# Fitting a minibinder to a bacterial aldolase, one side chain at a time

A tyrosine sits beside a histidine near the end of a helix in deoxyribose-phosphate aldolase from Ureaplasma parvum serovar 3. Around it lie leucines, a valine, a lysine, another histidine and several glutamates, making a patch that is part greasy and part acidic. This enzyme is our target, and we follow a ranked series of variants of an 89-residue minibinder against it.

The target sequence: MNKYNIYVDHTLLKADASLEEIHKLCEEAEENEFYSVCINPCFVKVAKHYLLETSVKICTVIGFPLGANTIETKVFETKNAIDLGADEIDMVININQLINGNREYCLNEINQIKEVCGDKILKVIVETAFLNREQKEFAAKIILESNADFIKTSTGFAKEGAKLEDIILWKRILGDVKQIKASGGIKNFEDFKSFIEAGATRIGTSSAIKILNNH

The starting binder: SNVSPEMIQVMRVFALRLSRAQHRARAAHESGEDTEAEYQAKKRKYADRRRRFIKQLDTDDERAMFLEVEAAAKVEVAAEWVATGGKIN

Modelled complex:
């Protein structure tokens, strides 16, 4: 199979996703040996039924897409998702607190959620579409200081998604200490490959079959 | 039965998709599109999917319901296969 398949979080997060679509997503991920499926929390148990004993991991989202939930609610969501069978957690940071530069709030939020994750991977969506360059630098420094495993660009629900310049910026700040997930609007192989070459180790996309079938 | 309507729908979608895949695999072998080895590999894959799905069911009621839902799905797919001339996805 394509060497790029292991970078893929095969994603379906639309509000009106059907059981049929989740079944198909899981079958595609198994057949292509994608790293994970990335799905809304209400489908985690269903995905577990499909993916047991396969190599495919289950990733879900927390505080998604606005990041506006209280810390206590995000902590509860995380625990519930893990109990249902999630292997990885993509949380949305409190975007207001990030924009206002509230370092201690952001670190506290991330670290409380990571405490619940234990050894499971935590990725922090910062929603780059709302951030200027200085705020993107601040976000990377927050993730570097935190217990999180990844910084992640986008929910897919904002006007813009991942940009190559942001991955390059983050790789300089994070080095090999924290990993990078690029997501949002990744629809062709050239962009997919460029994000990986810039330092992303995970790609969130709903278009992986189309992107990778001819390569 | 003590099986939620949501779980019954999960079972139904799974059983329909599985039965359709099995029909397509048989057709591909009968037409010569797939070799015997390719057909046997598909049969093992689908049997493994079924086994894993059943293993994750929580209760005896759920396992009994799945068998009932599966039987109905097989009848439905067989009818669809005839009606469409083998053109189901």
């Amino acid at each position: 199979m394509n060497k790029y398949n292991i970078y893929v979080d095969h994603t379906l997060l639309k509000a009106d996703a059907s059981l049929e679509e989740i079944h198909k997503l899981c079958e595609e991920a198994e057949e292509n040996e994608f790293y994970s499926v990335c799905i809304n929390p209400c489908f985690v148990k269903v995905a577990k039924h499909y993916l047991l004993e396969t190599s495919v991991k289950i990733c879900t989202v927390i505080g998604f897409p606005l990041g506006a939930n209280t810390i206590e609610t995000k902590v509860f969501e995380t625990k519930n998702a893990i109990d249902l069978g999630a292997d990885e957690i993509d949380m949305v940071i409190n975007i207001n607190q990030l924009i206002n530069g509230n370092r201690e709030y952001c670190l506290n939020e991330i670290n409380q959620i990571k405490e619940v994750c234990g050894d499971k991977i935590l990725k922090v969506i910062v929603e780059t579409a709302f951030l200027n360059r200085e705020q993107k630098e601040f976000a990377a420094k927050i993730i570097l200081e935190s217990n999180a495993d990844f910084i992640k660009t986008s929910t897919g629900f904002a006007k813009e998604g991942a940009k190559l310049e942001d991955i390059i910026l983050w790789k300089r700040i994070l080095g090999d200490v924290k990993q990078i997930k690029a997501s949002g609007g990744i629809k062709n192989f050239e962009d997919f490959k460029s994000f990986i070459e810039a330092g992303a180790t995970r790609i969130g996309t709903s278009s992986a079959i189309k992107i990778l079938n001819n390569h | 039965s003590n099986v939620s309507p949501e779980m019954i729908q999960v079972m139904r979608v799974f059983a329909l998709r599985l039965s359709r895949a099995q029909h397509r695999a048989r057709a591909a072998h009968e037409s010569g599109e797939d070799t015997e080895a390719e057909y046997q590999a598909k049969k093992r894959k689908y049997a493994d999917r079924r086994r894993r799905f059943i293993k994750q069911l929580d209760t005896d009621d759920e396992r009994a319901m799945f068998l009932e839902v599966e039987a109905a799905a097989k009848v439905e797919v067989a009818a669809e296969w005839v009606a469409t001339g083998g053109k189901i996805n």

Each round alters the best design so far and is judged against it. Every structure here, like every gain, loss or tie, is a computational estimate and not a measurement.

1. What does Arg17Val do to the starting binder? Arg17 lies in the binder's first helix, and its contacts are unknown because the start cannot be placed reliably on the target. Predicted affinity is lower with valine. The variant has no dependable placement either, so contacts cannot explain the result, and Arg17 stays.

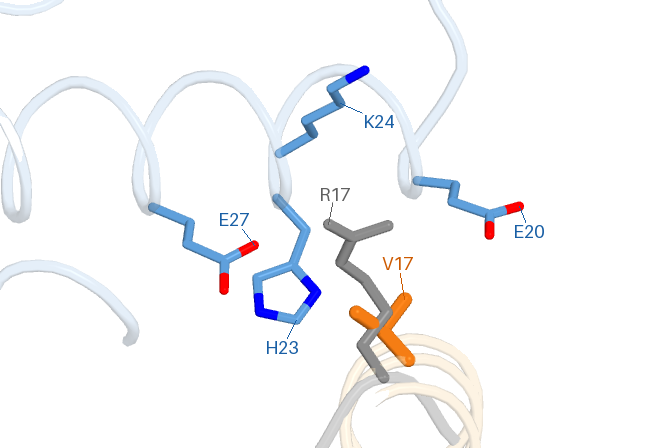
Arg17Val near target Glu20, His23, Lys24 and Glu27, with the old side chain in gray, the new one in orange and target residues in blue. Here and below, any dashes link polar atoms that lie close in one sampled model; only those that persist from model to model count as bonds in the text.

2. How does Gln56Ser, in the binder's second helix, compare? Gln56 likewise has no partners we can assign. The variant is a far better predicted binder, and it settles into a definite position. Ser56 rests against target His49 and Leu52 and hydrogen bonds to that histidine, with backbone taking part as well. A short polar side chain probably lets the helix approach closely where glutamine needs more room. Ser56 is carried forward.

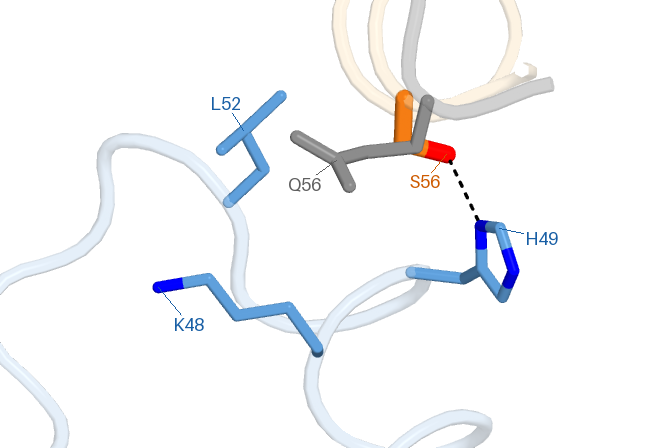
Gln56Ser with target Lys48, His49 and Leu52.

3. What comes of Val13Ser/Phe53Asn? In the binder's first helix, Val13 lies against target Leu19, Glu20 and His23, while Phe53 in the second meets target His49 and Tyr50. The pair is computed to be strongly unfavorable and is dropped. Ser13 still touches target Leu19 and hydrogen bonds to Glu20 and His23, but Asn53 only grazes target His49, and binder Met7, Gln9 and Val10 all lose some packing. New hydrogen bonds apparently cannot repay the lost nonpolar contact, although the blame cannot be divided between the changes.

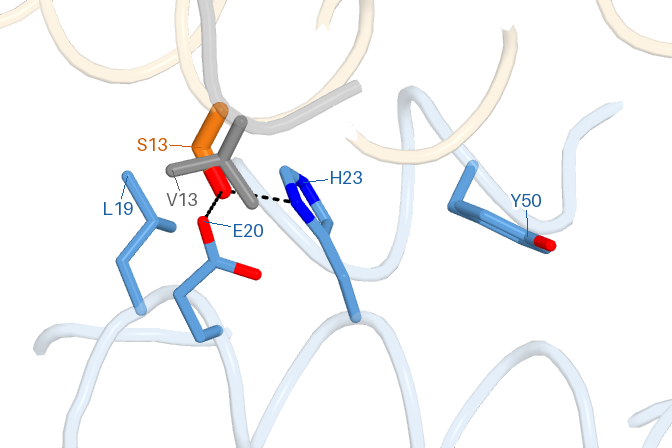
Val13Ser with target Leu19, Glu20, His23 and Tyr50.

4. What about Val13Lys on its own? This puts a positive charge where the binder's valine touches target Leu19, His23 and the acidic Glu20. Predicted affinity is much lower, and the binder no longer has a trustworthy position on the target. There are no new contacts to read, but a long, charged side chain plausibly fits badly in a snug spot, even with an acid nearby. Val13 remains.

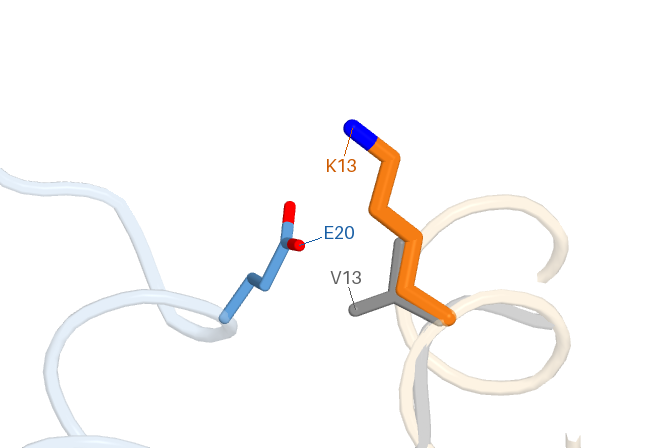
Val13Lys near target Glu20, with the old binder laid onto the new pose.

5. How does the design respond to Arg17Trp/Phe53Ser? In the best design so far, Arg17 forms salt bridges with target Glu20 and Glu27 and leans on His23 and Lys24. Binder Phe53 contacts target His49 and Tyr50. The result is a poorer predicted binder, so neither change is kept. Trp17 lies against target His23 and Glu27, Ser53 makes no lasting contact, and binder Phe14 loses touch with target His23 and Tyr50. The missing aromatic packing may be the cost, but the tryptophan could contribute too.

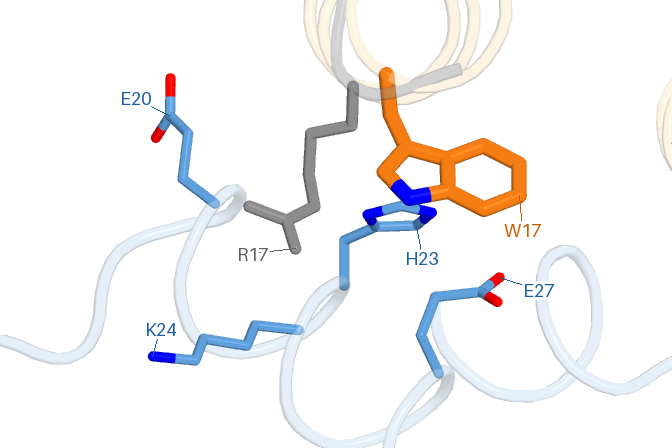
Arg17Trp with target Glu20, His23, Lys24 and Glu27.

6. Where does Arg17Leu/Arg51His lead? Both binder arginines pair with target acids, Arg17 with Glu20 and Glu27, and Arg51, in the second helix, with Glu53. This combination is computed to be unfavorable and is set aside. Leu17 touches target Glu20 and His23, His51 finds no steady partner, and binder Gln9, Val10 and Phe14 each give up some packing. Removing positive charge opposite an acidic surface is one possible cause, though neither change is tested alone.

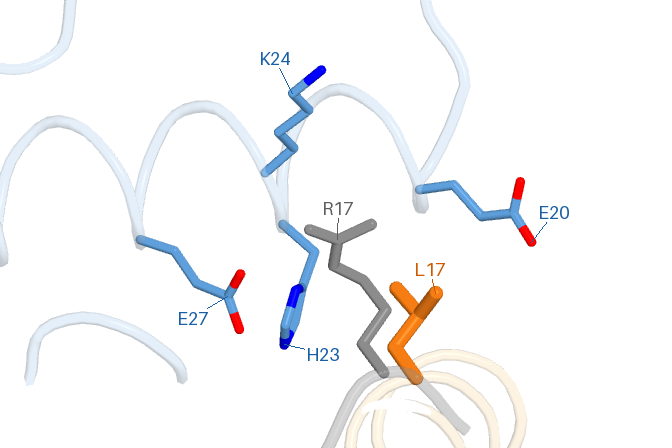
Arg17Leu beside target Glu20, His23, Lys24 and Glu27.

7. What is the effect of Val13Glu? The binder valine that nestles among target Leu19, Glu20 and His23 now becomes an acid. Predicted affinity is lower, and valine stays. Glu13 keeps contact with target Leu19 and His23 but brings its negative charge close to Glu20, while binder Val10 and Phe53 lose their packing against target Tyr50. Repulsion may play a part. Since lysine also does poorly here, however, the broader inference is that this spot suits a compact, nonpolar side chain.

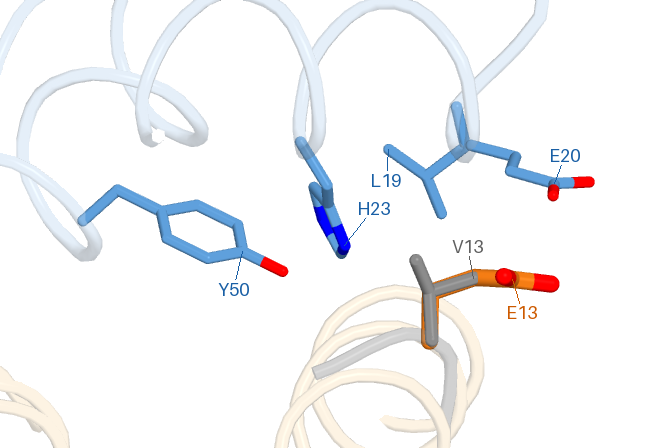
Val13Glu among target Leu19, Glu20, His23 and Tyr50.

8. What happens with Arg49Asn/Arg52Glu in the second helix? Binder Arg49 lies along target Glu27 and forms salt bridges with Glu30 and Glu31. Binder Arg52 also pairs with target Glu30, hydrogen bonds to the backbone of target Leu52 and touches target Glu53. The variant is a far poorer predicted binder and is discarded. It cannot be placed with any certainty, but replacing positive side chains with a neutral one and an acid probably spoils the charge match with these glutamates.

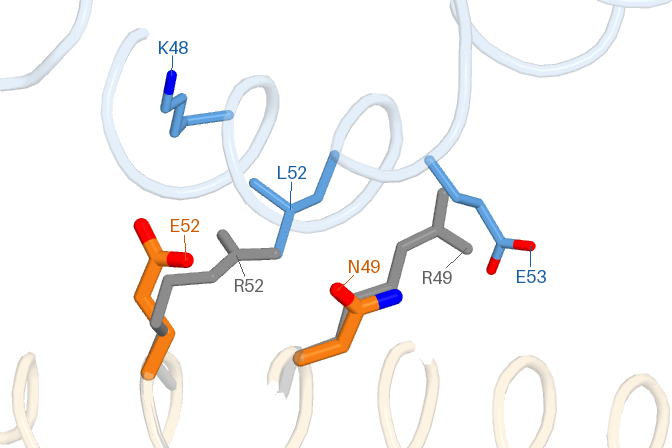
Arg49Asn/Arg52Glu with target Lys48, Leu52 and Glu53, the old binder superimposed on the new pose.

9. And Arg52Ile by itself? Binder Arg49 stays in place, and only the arginine that reaches target Glu30, Leu52 and Glu53 is replaced. The change is computed to be highly unfavorable, again leaving no reliable arrangement of the complex. Isoleucine's side chain can offer neither a salt bridge nor a hydrogen bond. This suggests that binder Arg52, which is retained, acts as an anchor spanning a target helix and the nearby loop.

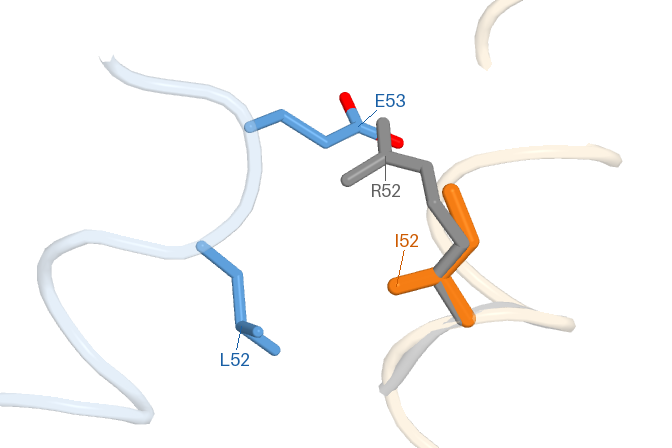
Arg52Ile with target Leu52 and Glu53, the old binder overlaid on the new pose.

10. How does Arg49Lys/Leu57Phe fare? Binder Arg49 contacts target Glu27, Glu30 and Glu31, while Leu57, in the loop after the binder's second helix, just brushes target His49. Predicted affinity is higher, and both changes are carried forward. Lys49 keeps only the salt bridge to target Glu30, and Phe57 still hardly reaches target His49. Elsewhere, binder Val10 gains a backbone hydrogen bond with target Tyr50, and binder Asp58 loses its salt bridge to target Lys45. These contacts do not clearly explain the gain, and neither change can claim it alone.

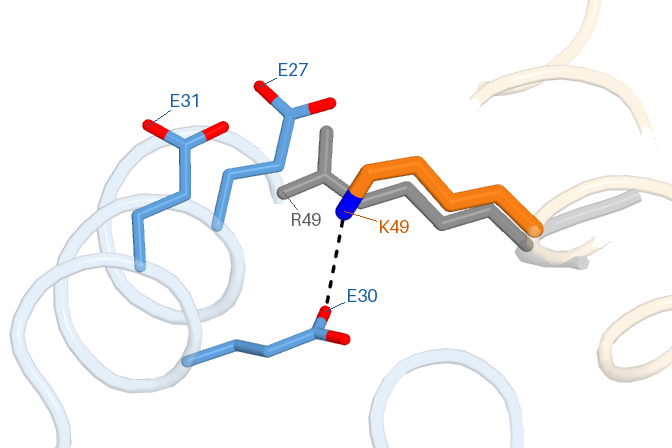
Arg49Lys with target Glu27, Glu30 and Glu31.

11. What does Arg17Asn bring? In the best design so far, Arg17 hydrogen bonds to target His23, rests against His23 and Lys24, and pairs with Glu27. The change is computed to be favorable and is kept. Asn17 sits against target His23 and hydrogen bonds to both it and Glu20, and the salt bridge between binder Asp58 and target Lys45 returns. Position 17 evidently does not need a positive charge. A small polar residue may fit more comfortably here than a long or greasy one.

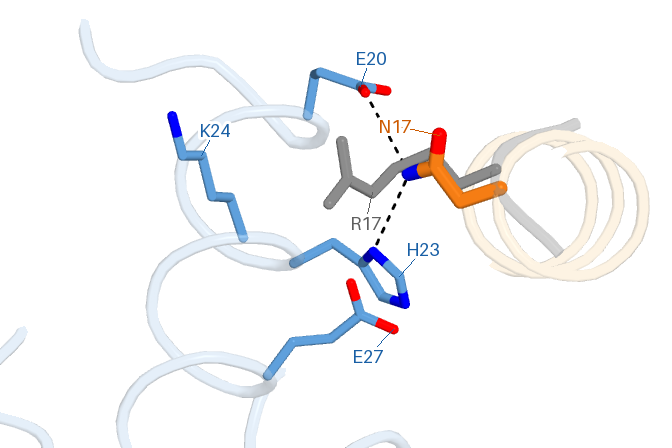
Arg17Asn with target Glu20, His23, Lys24 and Glu27.

12. What follows from shortening that side chain with Asn17Ser? Binder Asn17 is hydrogen bonded to target Glu20 and His23. Predicted affinity is about the same, so asparagine stays. Ser17 makes only faint contact with target His23, which implies that asparagine's hydrogen bonds are not the main source of its advantage over arginine. Being small and polar may be enough.

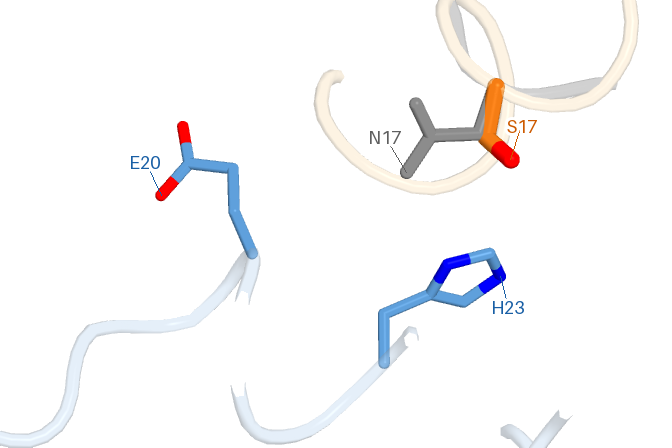
Asn17Ser beside target Glu20 and His23.

13. How does Arg20Ile play out, one turn farther along the first helix? Binder Arg20 only skims target Glu20. The change is computed to be essentially neutral and is not adopted. Ile20 has no persistent contact with the target, and binder Asn17 loses its hydrogen bond to target His23 at no evident cost. Binder position 20 probably lies too near the rim of the interface to matter much.

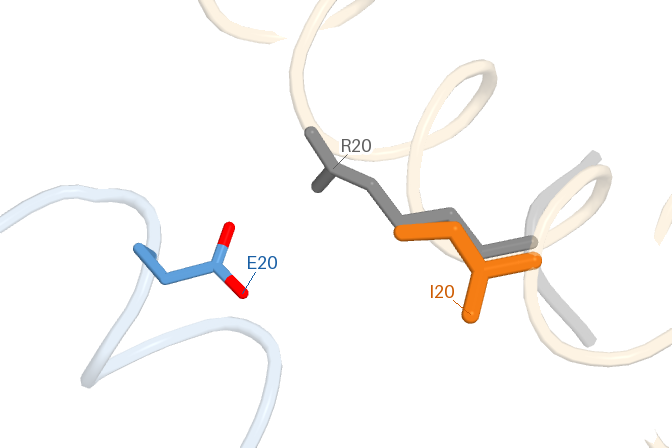
Arg20Ile in the binder, with target Glu20.

14. What does Gln9Ala do near the other end of that helix? Binder Gln9 lies against target Leu19. The variant is a comparable predicted binder, and the best design so far stands. Ala9 scarcely reaches the leucine, so the glutamine's contact seems to contribute little.

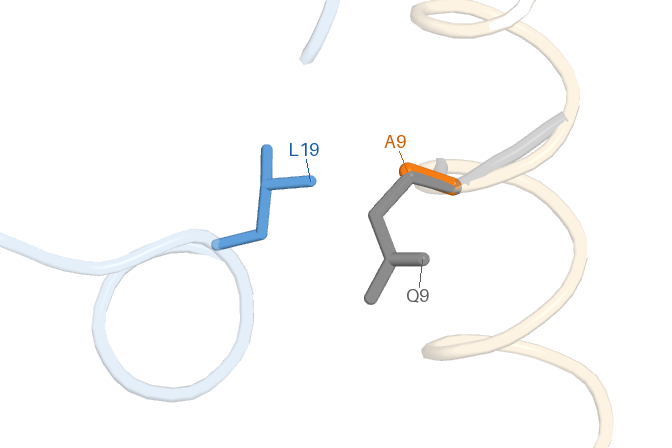
Gln9Ala with target Leu19.

15. How does the longer side chain of Val10Met compare? Val10, in the binder's first helix, touches target Leu19, Val46 and Tyr50 and has a backbone hydrogen bond with the tyrosine. Predicted affinity is effectively unchanged, and valine is retained. Met10 keeps the contacts with target Val46 and Tyr50, hydrogen bond included, and trades Leu19 for His49. Binder Phe57 settles against target His49, while binder Asp58 loses its salt bridge. The gains and losses may simply cancel.

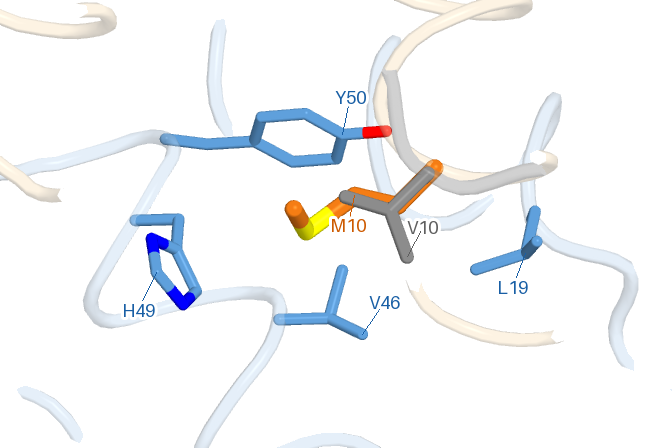
Val10Met among target Leu19, Val46, His49 and Tyr50.

16. What about Val10Ile? This adds a carbon to the binder valine that sits against target Leu19, Val46 and Tyr50. The computed effect is neutral, so Val10 stays. Ile10 touches the same residues and preserves the backbone hydrogen bond. Taken with methionine, this suggests a greasy patch that accepts several nonpolar shapes without rewarding extra bulk.

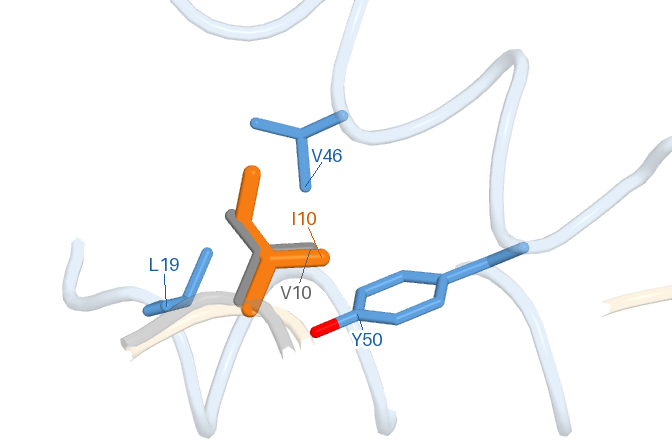
Val10Ile with target Leu19, Val46 and Tyr50.

The best design overall comes from round 11 and carries Arg17Asn/Arg49Lys/Gln56Ser/Leu57Phe. It is a far better predicted binder than the start, and its interface is modelled with confidence.

Its sequence: SNVSPEMIQVMRVFALNLSRAQHRARAAHESGEDTEAEYQAKKRKYADKRRRFIKSFDTDDERAMFLEVEAAAKVEVAAEWVATGGKIN

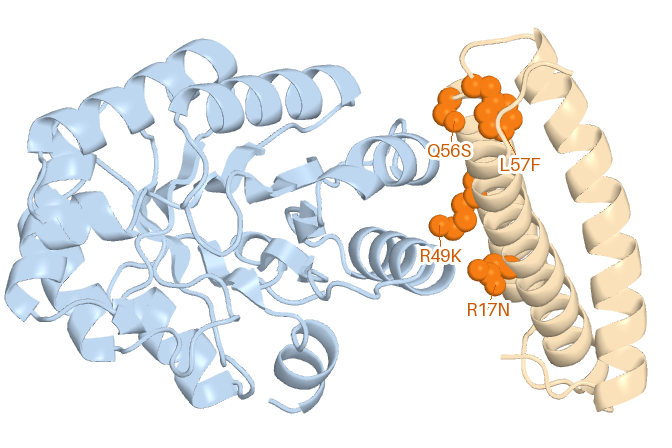
The whole final complex, with the target in pale blue, the binder in pale orange and the side chains that differ from the start as orange spheres.

So what does this target want? On the binder's first helix, the predictions favor nonpolar side chains facing target Leu19 and its neighbors. Valine, isoleucine and methionine all serve at position 10, while valine beats everything tried at 13. Position 17 does best with a small polar residue, asparagine or serine, opposite target His23. Binder positions 9 and 20 appear more forgiving.

On the second helix, the predictions favor a small serine at 56, close against target His49, and an arginine at 52 that reaches both target Glu30 and the backbone of target Leu52. Binder Lys45, Lys49, Arg51 and Lys55 add positive charge opposite target Glu30, Glu31 and Glu53. Binder Phe53 covers target His49 and Tyr50, and Phe14 from the first helix joins it at the tyrosine. None of these supporting charges or rings is tested alone, so their individual worth is less certain.

The predictions argue against a charge of either sign at binder position 13, a greasy residue at 17, the longer glutamine at 56 and the loss of Arg52. More tentatively, they also discourage giving up the ring of binder Phe53 for a small polar side chain.